# A minibinder against a MarR family regulator

The surface covered by this 71-residue minibinder was a patch of helices and adjoining loops on a MarR family winged helix-turn-helix transcriptional regulator from Paraburkholderia. Every structure and outcome below came from computational prediction, and none was confirmed by experiment.

Target sequence: MHSKDHQSDYCFALRQASRHISKLYERHLSEAGITPTQFSILSTLGHCSSLTMAELAKAMVMDRTTLVRALQPLFRRGFVAVPAAGQNNRRLRVVLTSSGLTKLDEAAAHWAAAQASFERSFGPQQAVHLQSELFRMTNDVSDR

Starting binder sequence: MLTWKERAEAIYERLKKNQKPPDYLSSFFLLLLVLIDEAEEEGASPEEMEELKEIYRERLKELIEEEKKNA

Co-folded model of the target and the binder:
């Protein structure tokens, strides 16, 4: 009866909500052959063009070891790369490859289906509001 | 006390011992990127940073050759 012991626990509620929504997104994104975490990495790189490992870890809210583990299959499949040597005095950056961009585009339709499914179940306005509050929470709490 | 170069070499040898190509090469490549970021954040000298970047360039070359074999 562990869940009943945590009914008023904010941390527990967020963890349960996260697990629930993750299963929904996993079902949809599996059709594109990637996980929600992999989609988030590809999407972030597509948006930012390039990031150092430290910047990407921060953006993903991951420690660096966890990020390496998540990146390895994406690197092996050719979706991400680090530009070749010869970039003097520049920090090494992870970039999205053209193959990675193609995979991101393919996955976007399945991601959109997951978005629509969540909005249908939870309520479109409520979903947008929830997302806004979650982003505010992660900014305000980390600053304190 | 290991230098930054020695840390990179120790990681490489551990991965090579426990994994097969191309897995240990891709794992090392990504861990080397992390190590380079850490060295810069901890104030490694320009000479130390160049040593790590040389290892990076050498291993990238090796990884590219190994990927050609598996293509």
């Amino acid at each position: 009866m562990h869940s009943k012991d945590h009914q008023s626990d904010y941390c527990f509620a967020l963890r349960q909500a996260s697990r629930h929504i993750s299963k929904l997104y996993e079902r949809h994104l599996s059709e594109a052959g990637i996980t929600p975490t992999q989609f988030s990495i590809l999407s972030t790189l597509g948006h930012c063009s390039s990031l150092t490992m430290a910047e990407l870890a921060k953006a993903m809210v991951m420690d660096r070891t966890t990020l390496v583990r998540a990146l390895q299959p994406l690197f092996r499949r050719g979706f991400v790369a680090v530009p070749a040597a010869g970039q003097n005095n520049r920090r090494l950056r992870v970039v999205l490859t053209s193959s990675g961009l193609t995979k991101l585009d393919e996955a976007a339709a399945h991601w959109a289906a997951a978005q629509a499914s969540f909005e249908r179940s939870f309520g479109p306005q409520q979903a947008v509001h929830l997302q806004s509050e979650l982003f505010r929470m992660t900014n305000d709490v980390s600053d304190r | 006390m290991l230098t930054w170069k020695e840390r990179a070499e120790a990681i490489y040898e551990r991965l090579k011992k426990n994994q097969k190509p191309p897995d240990y090469l891709s794992s090392f490549f990504l861990l080397l990127l992390v190590l380079i970021d850490e060295a810069e954040e901890e104030g490694a000298s320009p000479e130390e940073m160049e040593e790590l970047k040389e290892i990076y360039r050498e291993r990238l070359k090796e990884l590219i050759e190994e990927e050609k074999k598996n293509a």

Each variant was built on the working design, meaning the best one up to that point, and compared with it. The starting binder could not be placed reliably on the target, so its contacts were unknown.

## Binder helices 2 and 3

Arg57 to Met, in binder helix 3, was checked in silico and looked like a wash. Neither the charged arginine nor the nonpolar methionine gave a trustworthy complex, leaving no contacts to compare. The starting binder remained the working design.

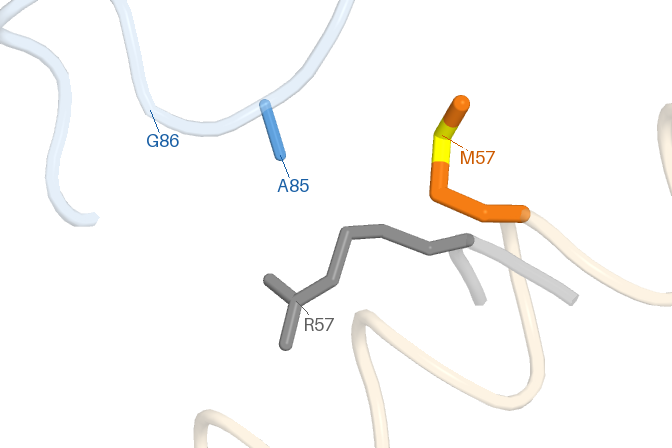
Binder Arg57 to Met, with the old side chain in gray, the new one in orange, and target Ala85 and Gly86 in blue. Throughout, dashed lines are the polar contacts of just the one model drawn; the text counts only contacts that most of the models share.

Owing to Glu41 to Leu, in binder helix 2, the predicted complex weakened. The substitution traded a negative charge for a hydrophobic branch, but the binder's placement stayed uncertain, so contacts could not explain the loss. Glu41 was kept.

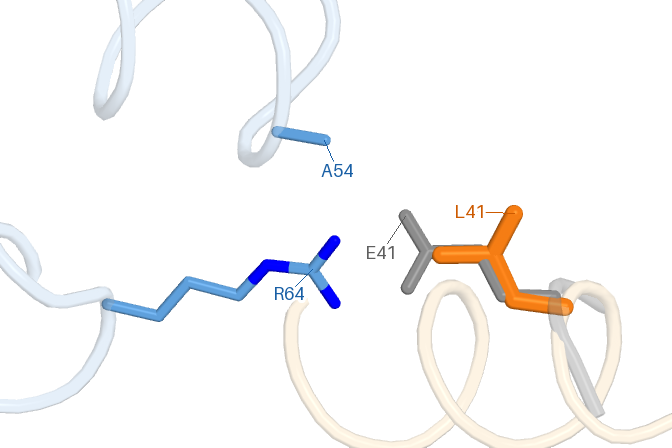
Binder Glu41 to Leu, with target Ala54 and Arg64.

The Tyr56 to Glu variant, altered in binder helix 3, lost predicted affinity and was dropped. It had no dependable binding geometry either. An acid offers much less nonpolar surface than an aromatic ring, which may have mattered.

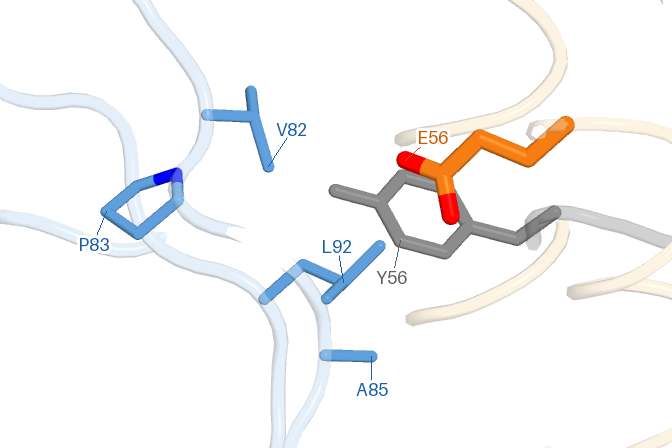
Binder Tyr56 to Glu, with target Val82, Pro83, Ala85 and Leu92.

Leu30 to Tyr, in binder helix 2, was logged as likely looser than the working design in the prediction. Tyrosine added bulk and a polar hydroxyl, but the complex was too uncertain to show whether either was responsible. Leu30 stayed.

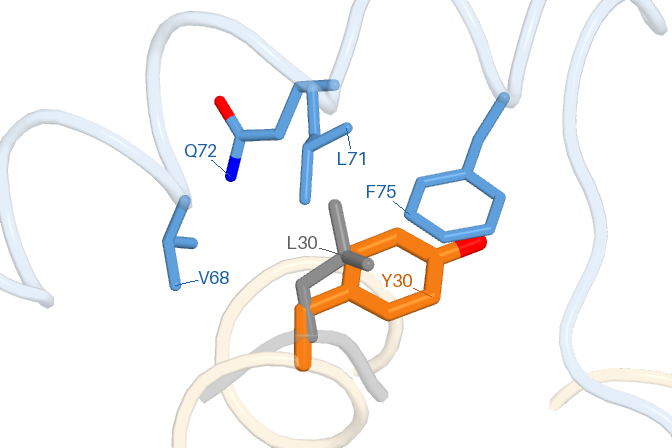
Binder Leu30 to Tyr, with target Val68, Leu71, Gln72 and Phe75.

The combined change of Asp37 to Met in binder helix 2 and Arg57 to Val in helix 3 hurt predicted binding and was set aside. Two charged side chains became hydrophobic, and the binder still found no clear position. The loss could not be assigned to either substitution.

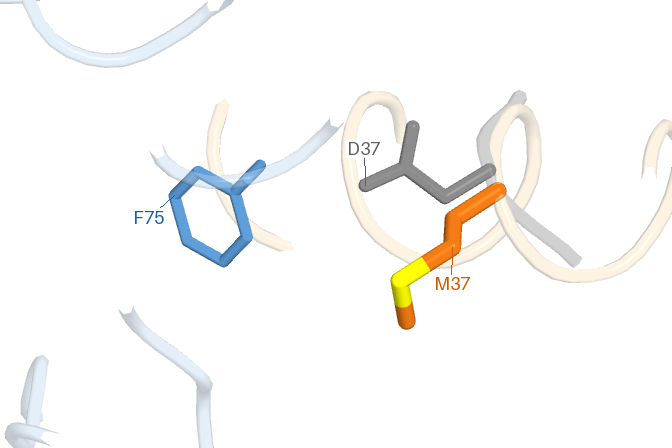
Binder Asp37 to Met, with target Phe75 and the old binder laid onto the new pose.

Under Leu30 to Ile and Glu38 to Gln, both in binder helix 2, computed affinity for the target went down. Isoleucine generally suits a helix less well than leucine, and glutamine removed a charge, but no reliable contacts supported either explanation. Neither was retained.

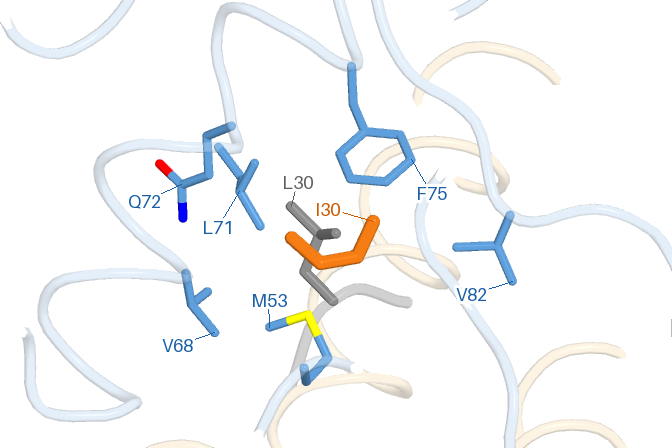
Binder Leu30 to Ile, with target Met53, Val68, Leu71, Gln72, Phe75 and Val82.

Ser26 to Glu with Leu33 to Met, both in binder helix 2, looked about even with the working design when checked in silico. This variant did settle into a defined position. Binder Glu26 lay against target Phe75 and formed a salt bridge with target Arg76, while binder Met33 nestled among target Met53, Val82, Leu92, Arg93 and Val94. These plausible contacts brought no clear advantage, and the starting binder stayed in place.

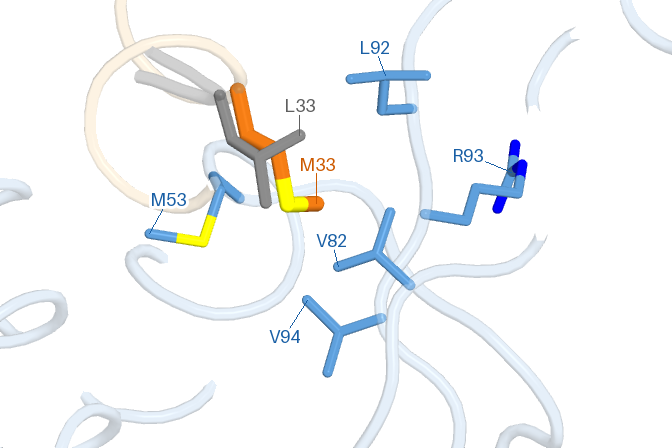
Binder Leu33 to Met, with target Met53, Val82, Leu92, Arg93 and Val94.

Owing to Glu38 to Leu in binder helix 2 and Tyr56 to Arg in helix 3, the modelled complex weakened. The pair made the binder more positive and removed an aromatic ring. Without a credible placement the cause remained open, and both were discarded.

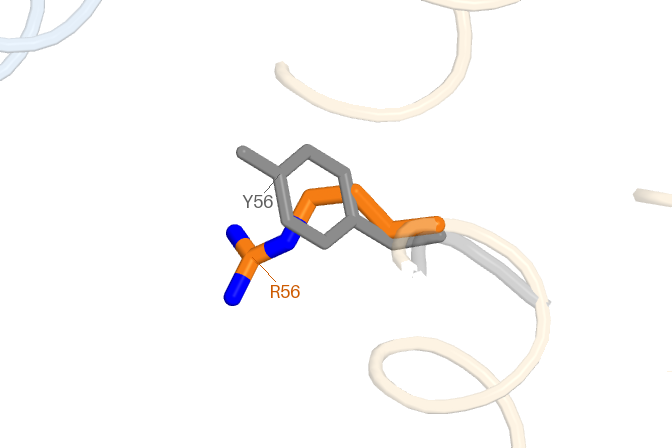
Binder Tyr56 to Arg, with the old binder laid onto the new pose and no target residue close enough to draw.

## Around the target's Arg90 and Arg91 loop

The Glu40 to Asp variant, altered in binder helix 2, gained a great deal of predicted affinity. The previously unplaced binder now had a well-defined position, with Asp40 resting against target Arg90 and Arg91 and forming salt bridges to both. Aspartate has the same charge as glutamate but is one methylene shorter, so the benefit probably came from a better-positioned, less mobile carboxylate. This variant became the working design.

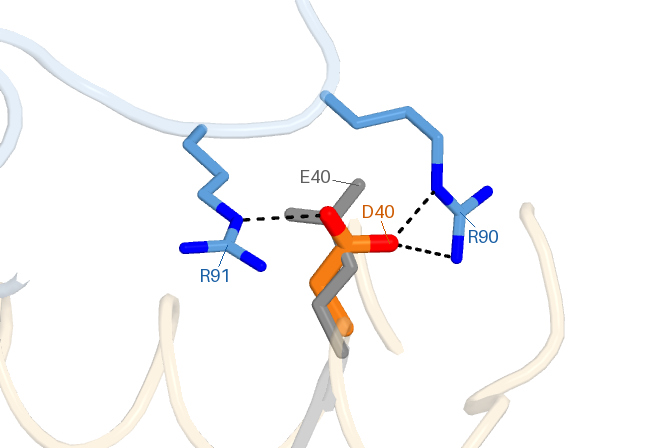
Binder Glu40 to Asp, with target Arg90 and Arg91.

Asp37 to Asn, one turn earlier on the same helix, was predicted to be far looser than the working design. Binder Asp37 had hydrogen-bonded to the backbone of target Met53 and Ala54, touched Ala54 and Arg91, and formed a salt bridge with Arg91. With asparagine, the binder lost its defined position. Because the two side chains are nearly the same size, the charge and paired acceptor oxygens of aspartate probably mattered. Asp37 was kept.

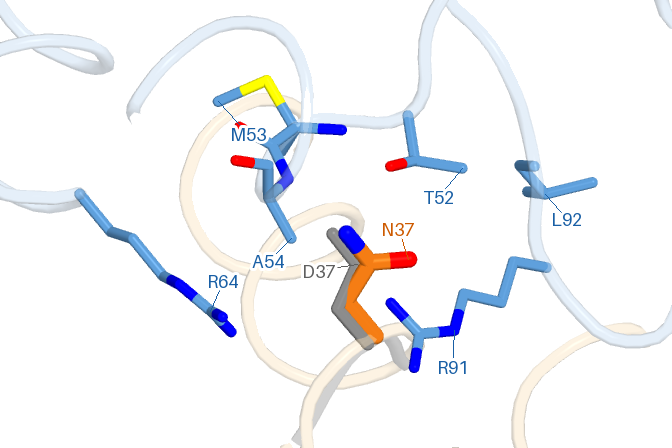
Binder Asp37 to Asn, laid onto the earlier design's pose, with target Thr52, Met53, Ala54, Arg64, Arg91 and Leu92.

Changing Glu41 to Gln in binder helix 2 together with Lys53 to Tyr in helix 3 hurt predicted binding badly. Binder Glu41 had formed salt bridges with target Arg64 and Arg91. Binder Lys53 had lain along target Arg90 and hydrogen-bonded to the backbone of Asn89 and Arg90. The variant could not be positioned with confidence and was dropped. Losing either set of polar contacts could have been responsible.

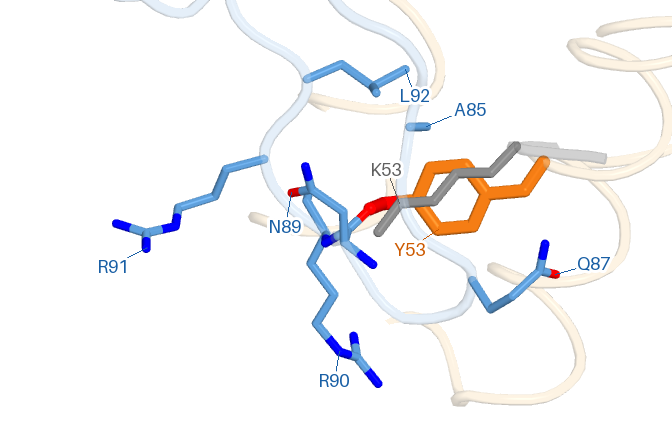
Binder Lys53 to Tyr, with target Ala85, Gln87, Asn89, Arg90, Arg91 and Leu92.

## The hydrophobic center and its charged flanks

Under Leu30 to Phe and Tyr56 to Phe, predicted affinity held steady. Binder Phe30 kept the leucine's contacts with target Val68, Leu71 and Gln72 and also reached Met53 and Phe75. Binder Phe56 stayed against target Val82 and Leu92 but lost the tyrosine's hydrogen bond to the Val82 backbone. Elsewhere, binder Phe29 met target Val82, binder Glu38 gained a salt bridge to target Arg64, and binder Ser26 left target Phe75. The rearrangement gave no net benefit and was not adopted.

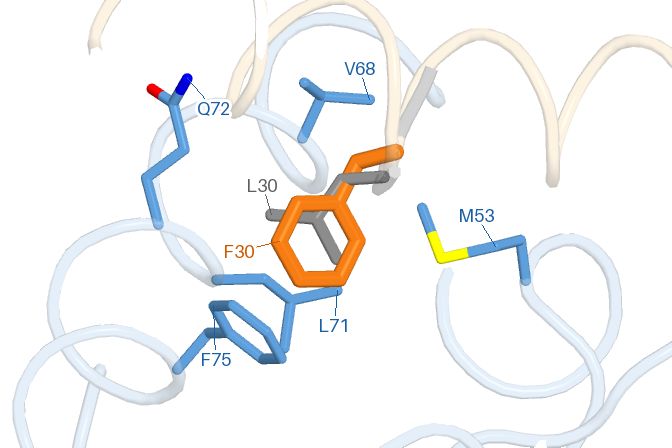
Binder Leu30 to Phe, with target Met53, Val68, Leu71, Gln72 and Phe75.

Checked in silico, Asp23 to Glu with Asp40 to Trp, both in binder helix 2, looked like a major downgrade. Binder Asp23 had formed a salt bridge with target Arg76, whereas Glu23 found no consistent partner. Binder Trp40 leaned on target Arg91 but could replace neither of the aspartate's salt bridges. Among other shifts, binder Ala44 lost its backbone hydrogen bond to target Arg90. Lost charge pairing at both sites was a likely cause, though their shares were unknown. Both aspartates stayed.

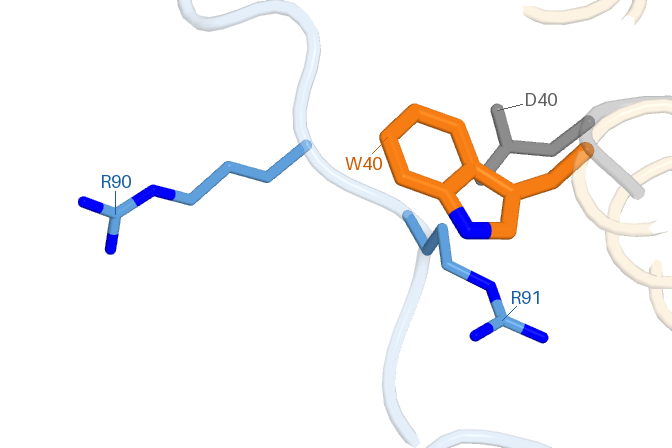
Binder Asp40 to Trp, with target Arg90 and Arg91.

With Tyr56 to Phe alone, the modelled complex stayed about as strong as before. The ring still covered target Val82 and Leu92, and losing the hydrogen bond to the Val82 backbone had no evident cost. This suggested that the ring mattered more than the hydroxyl, consistent with the earlier loss on substituting glutamate. The working design kept Tyr56.

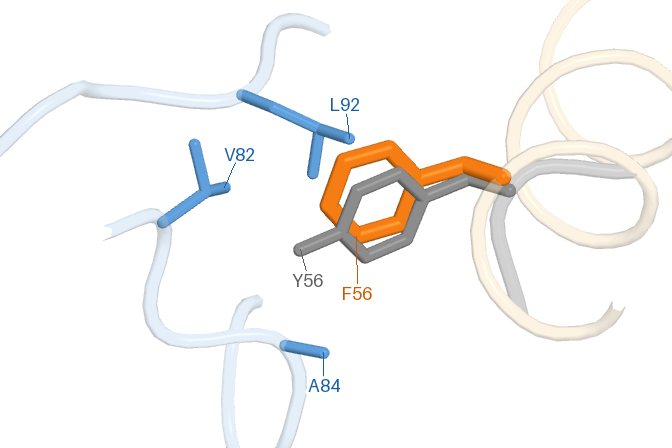
Binder Tyr56 to Phe, with target Val82, Ala84 and Leu92.

The Met49 to Gln change, in binder helix 3, sharply hurt predicted binding and was rejected. Methionine had packed against target Arg90, which glutamine only grazed. Two hydrogen bonds also disappeared, from the binder Ala44 backbone to target Arg90 and from binder Tyr56 to the target Val82 backbone. Arginine has a long nonpolar stem, and methionine may have supported it better than a polar amide could.

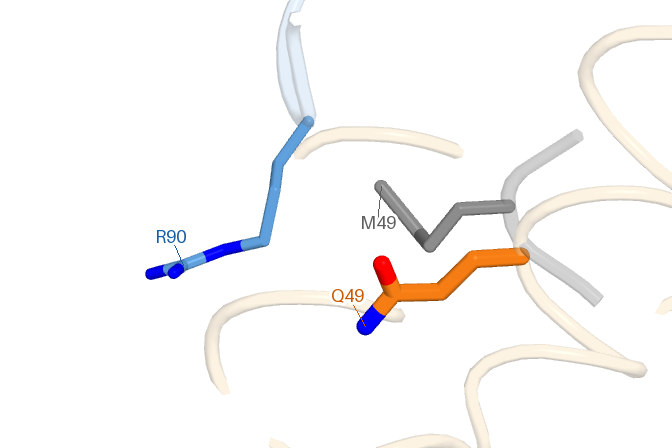
Binder Met49 to Gln, with target Arg90.

Val34 to Glu with Ile36 to Ala, both in binder helix 2, was computed to be far looser than the working design. Binder Val34 had touched target Met53 and Arg64, and binder Ile36 had touched target Arg91 and Leu92. No reliable arrangement remained afterward. A charge beside target Met53, lost packing beside target Leu92, or both could have been the cause. Neither substitution was kept.

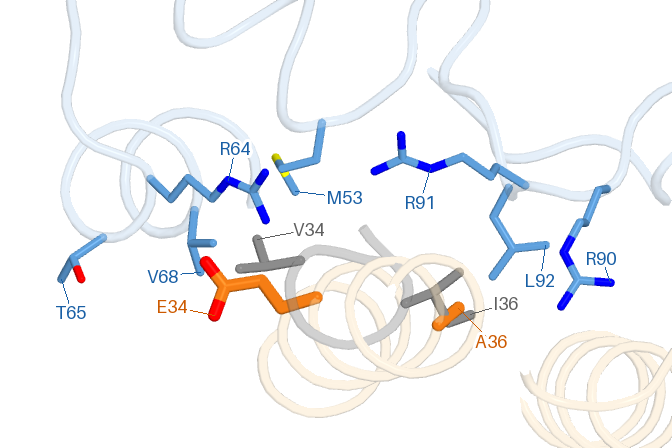
Binder Val34 to Glu and Ile36 to Ala, with target Met53, Arg64, Thr65, Val68, Arg90, Arg91 and Leu92.

## Around target Phe75 and Arg76

The paired change of Ser26 to Tyr and Leu33 to Ala, in binder helix 2, helped predicted binding. Serine had touched only target Phe75, while tyrosine spanned Phe75 and Arg76. Alanine gave up the leucine's contacts with target Met53 and Val82, keeping Leu92. Binder Tyr56 also gained contacts with target Pro83 and Ala84, including a hydrogen bond to the Ala84 backbone.

The new ring may have offered a broad face to the target's flat side chains, or the smaller alanine may have let the binder settle differently. Neither substitution was tested alone, and both were carried into the working design.

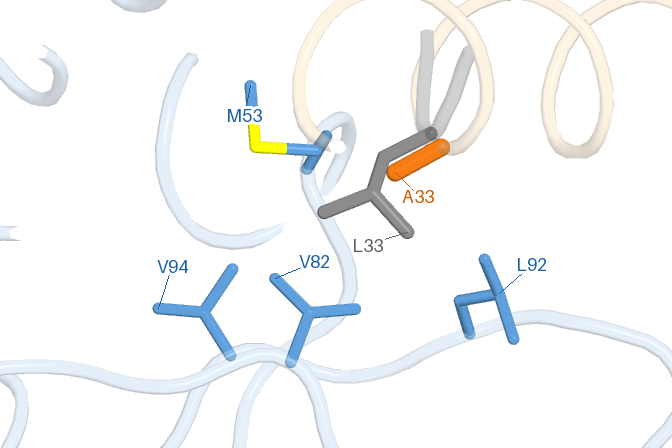
Binder Leu33 to Ala, with target Met53, Val82, Leu92 and Val94.

Under Phe29 to Leu, in binder helix 2, predicted affinity went up. Both side chains sat against target Phe75. Binder Glu41 gained packing against target Arg91 as binder Ile36 lost it, and binder Tyr56 gave up its contact with target Pro83 and its hydrogen bond to Ala84. These contacts did not clearly explain the gain, although the smaller leucine may have fitted more easily beside binder Tyr26. Leu29 joined the working design.

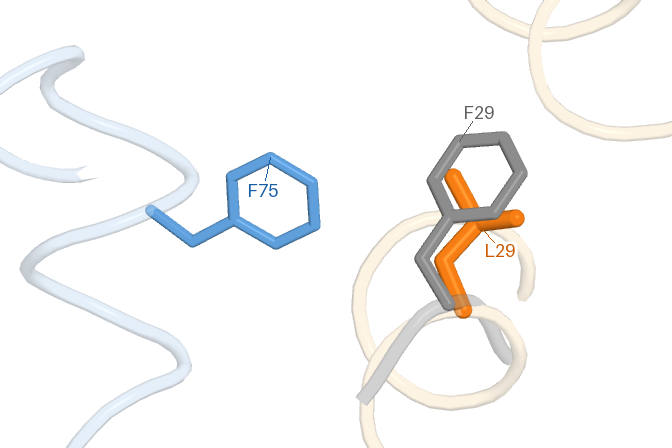
Binder Phe29 to Leu, with target Phe75.

Pro22 to Ser, near the start of binder helix 2, was checked in silico and made little difference. Proline had rested against target Arg76, which serine hardly reached, suggesting that this contact contributed little. Pro22 was retained.

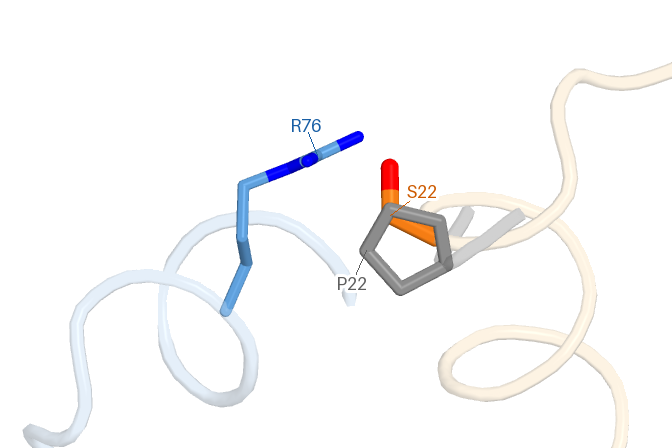
Binder Pro22 to Ser, with target Arg76.

## The whole interface

The best design overall carried Ser26 to Tyr, Phe29 to Leu, Leu33 to Ala and Glu40 to Asp. It ranked far above the starting binder, and its interface was predicted with confidence.

Final binder sequence: MLTWKERAEAIYERLKKNQKPPDYLYSFLLLLAVLIDEADEEGASPEEMEELKEIYRERLKELIEEEKKNA

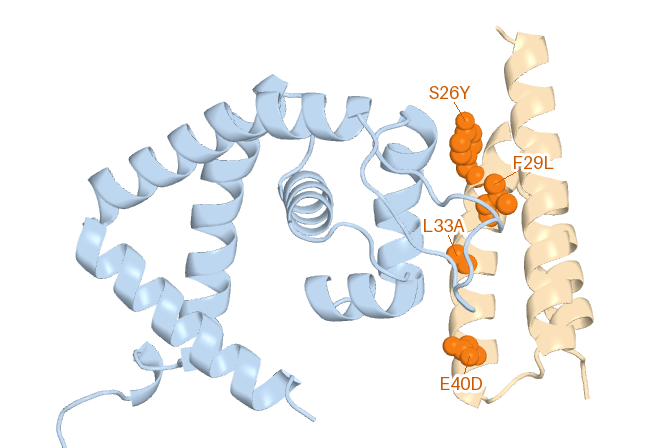
The final complex, with the target in pale blue, the binder in pale orange, and side chains that differ from the start as orange spheres.

Above all, the predictions favored a cluster of acids on binder helix 2. Asp37 met the backbone of target Met53 and Ala54, Asp40 paired with target Arg90 and Arg91, and Glu41 paired with target Arg64 and Arg91. Single substitutions showed a strong preference for aspartate over asparagine at binder position 37, and over glutamate at 40. At the other end of the helix, binder Asp23 paired with target Arg76.

Between these charged sites, the predictions favored nonpolar side chains of moderate size: binder Leu29 against target Phe75, Leu30 and Leu31 against target Val68, Val34 against target Met53, and Ile36 against target Leu92. Tyrosine at binder position 26 and alanine at 33 were favored as a pair. On binder helix 3, the preferred arrangement had Met49 against target Arg90, Lys53 bonding to the backbone of that loop, and an aromatic ring at 56 over target Val82 and Leu92.

The predictions argued against neutralizing the acid cluster, putting a polar amide at binder position 49, or replacing the ring at 56 with a charge. Extra bulk was no dependable route to tighter predicted binding: leucine outranked phenylalanine at binder position 29, and neither aromatic tried at 30 gave a better variant.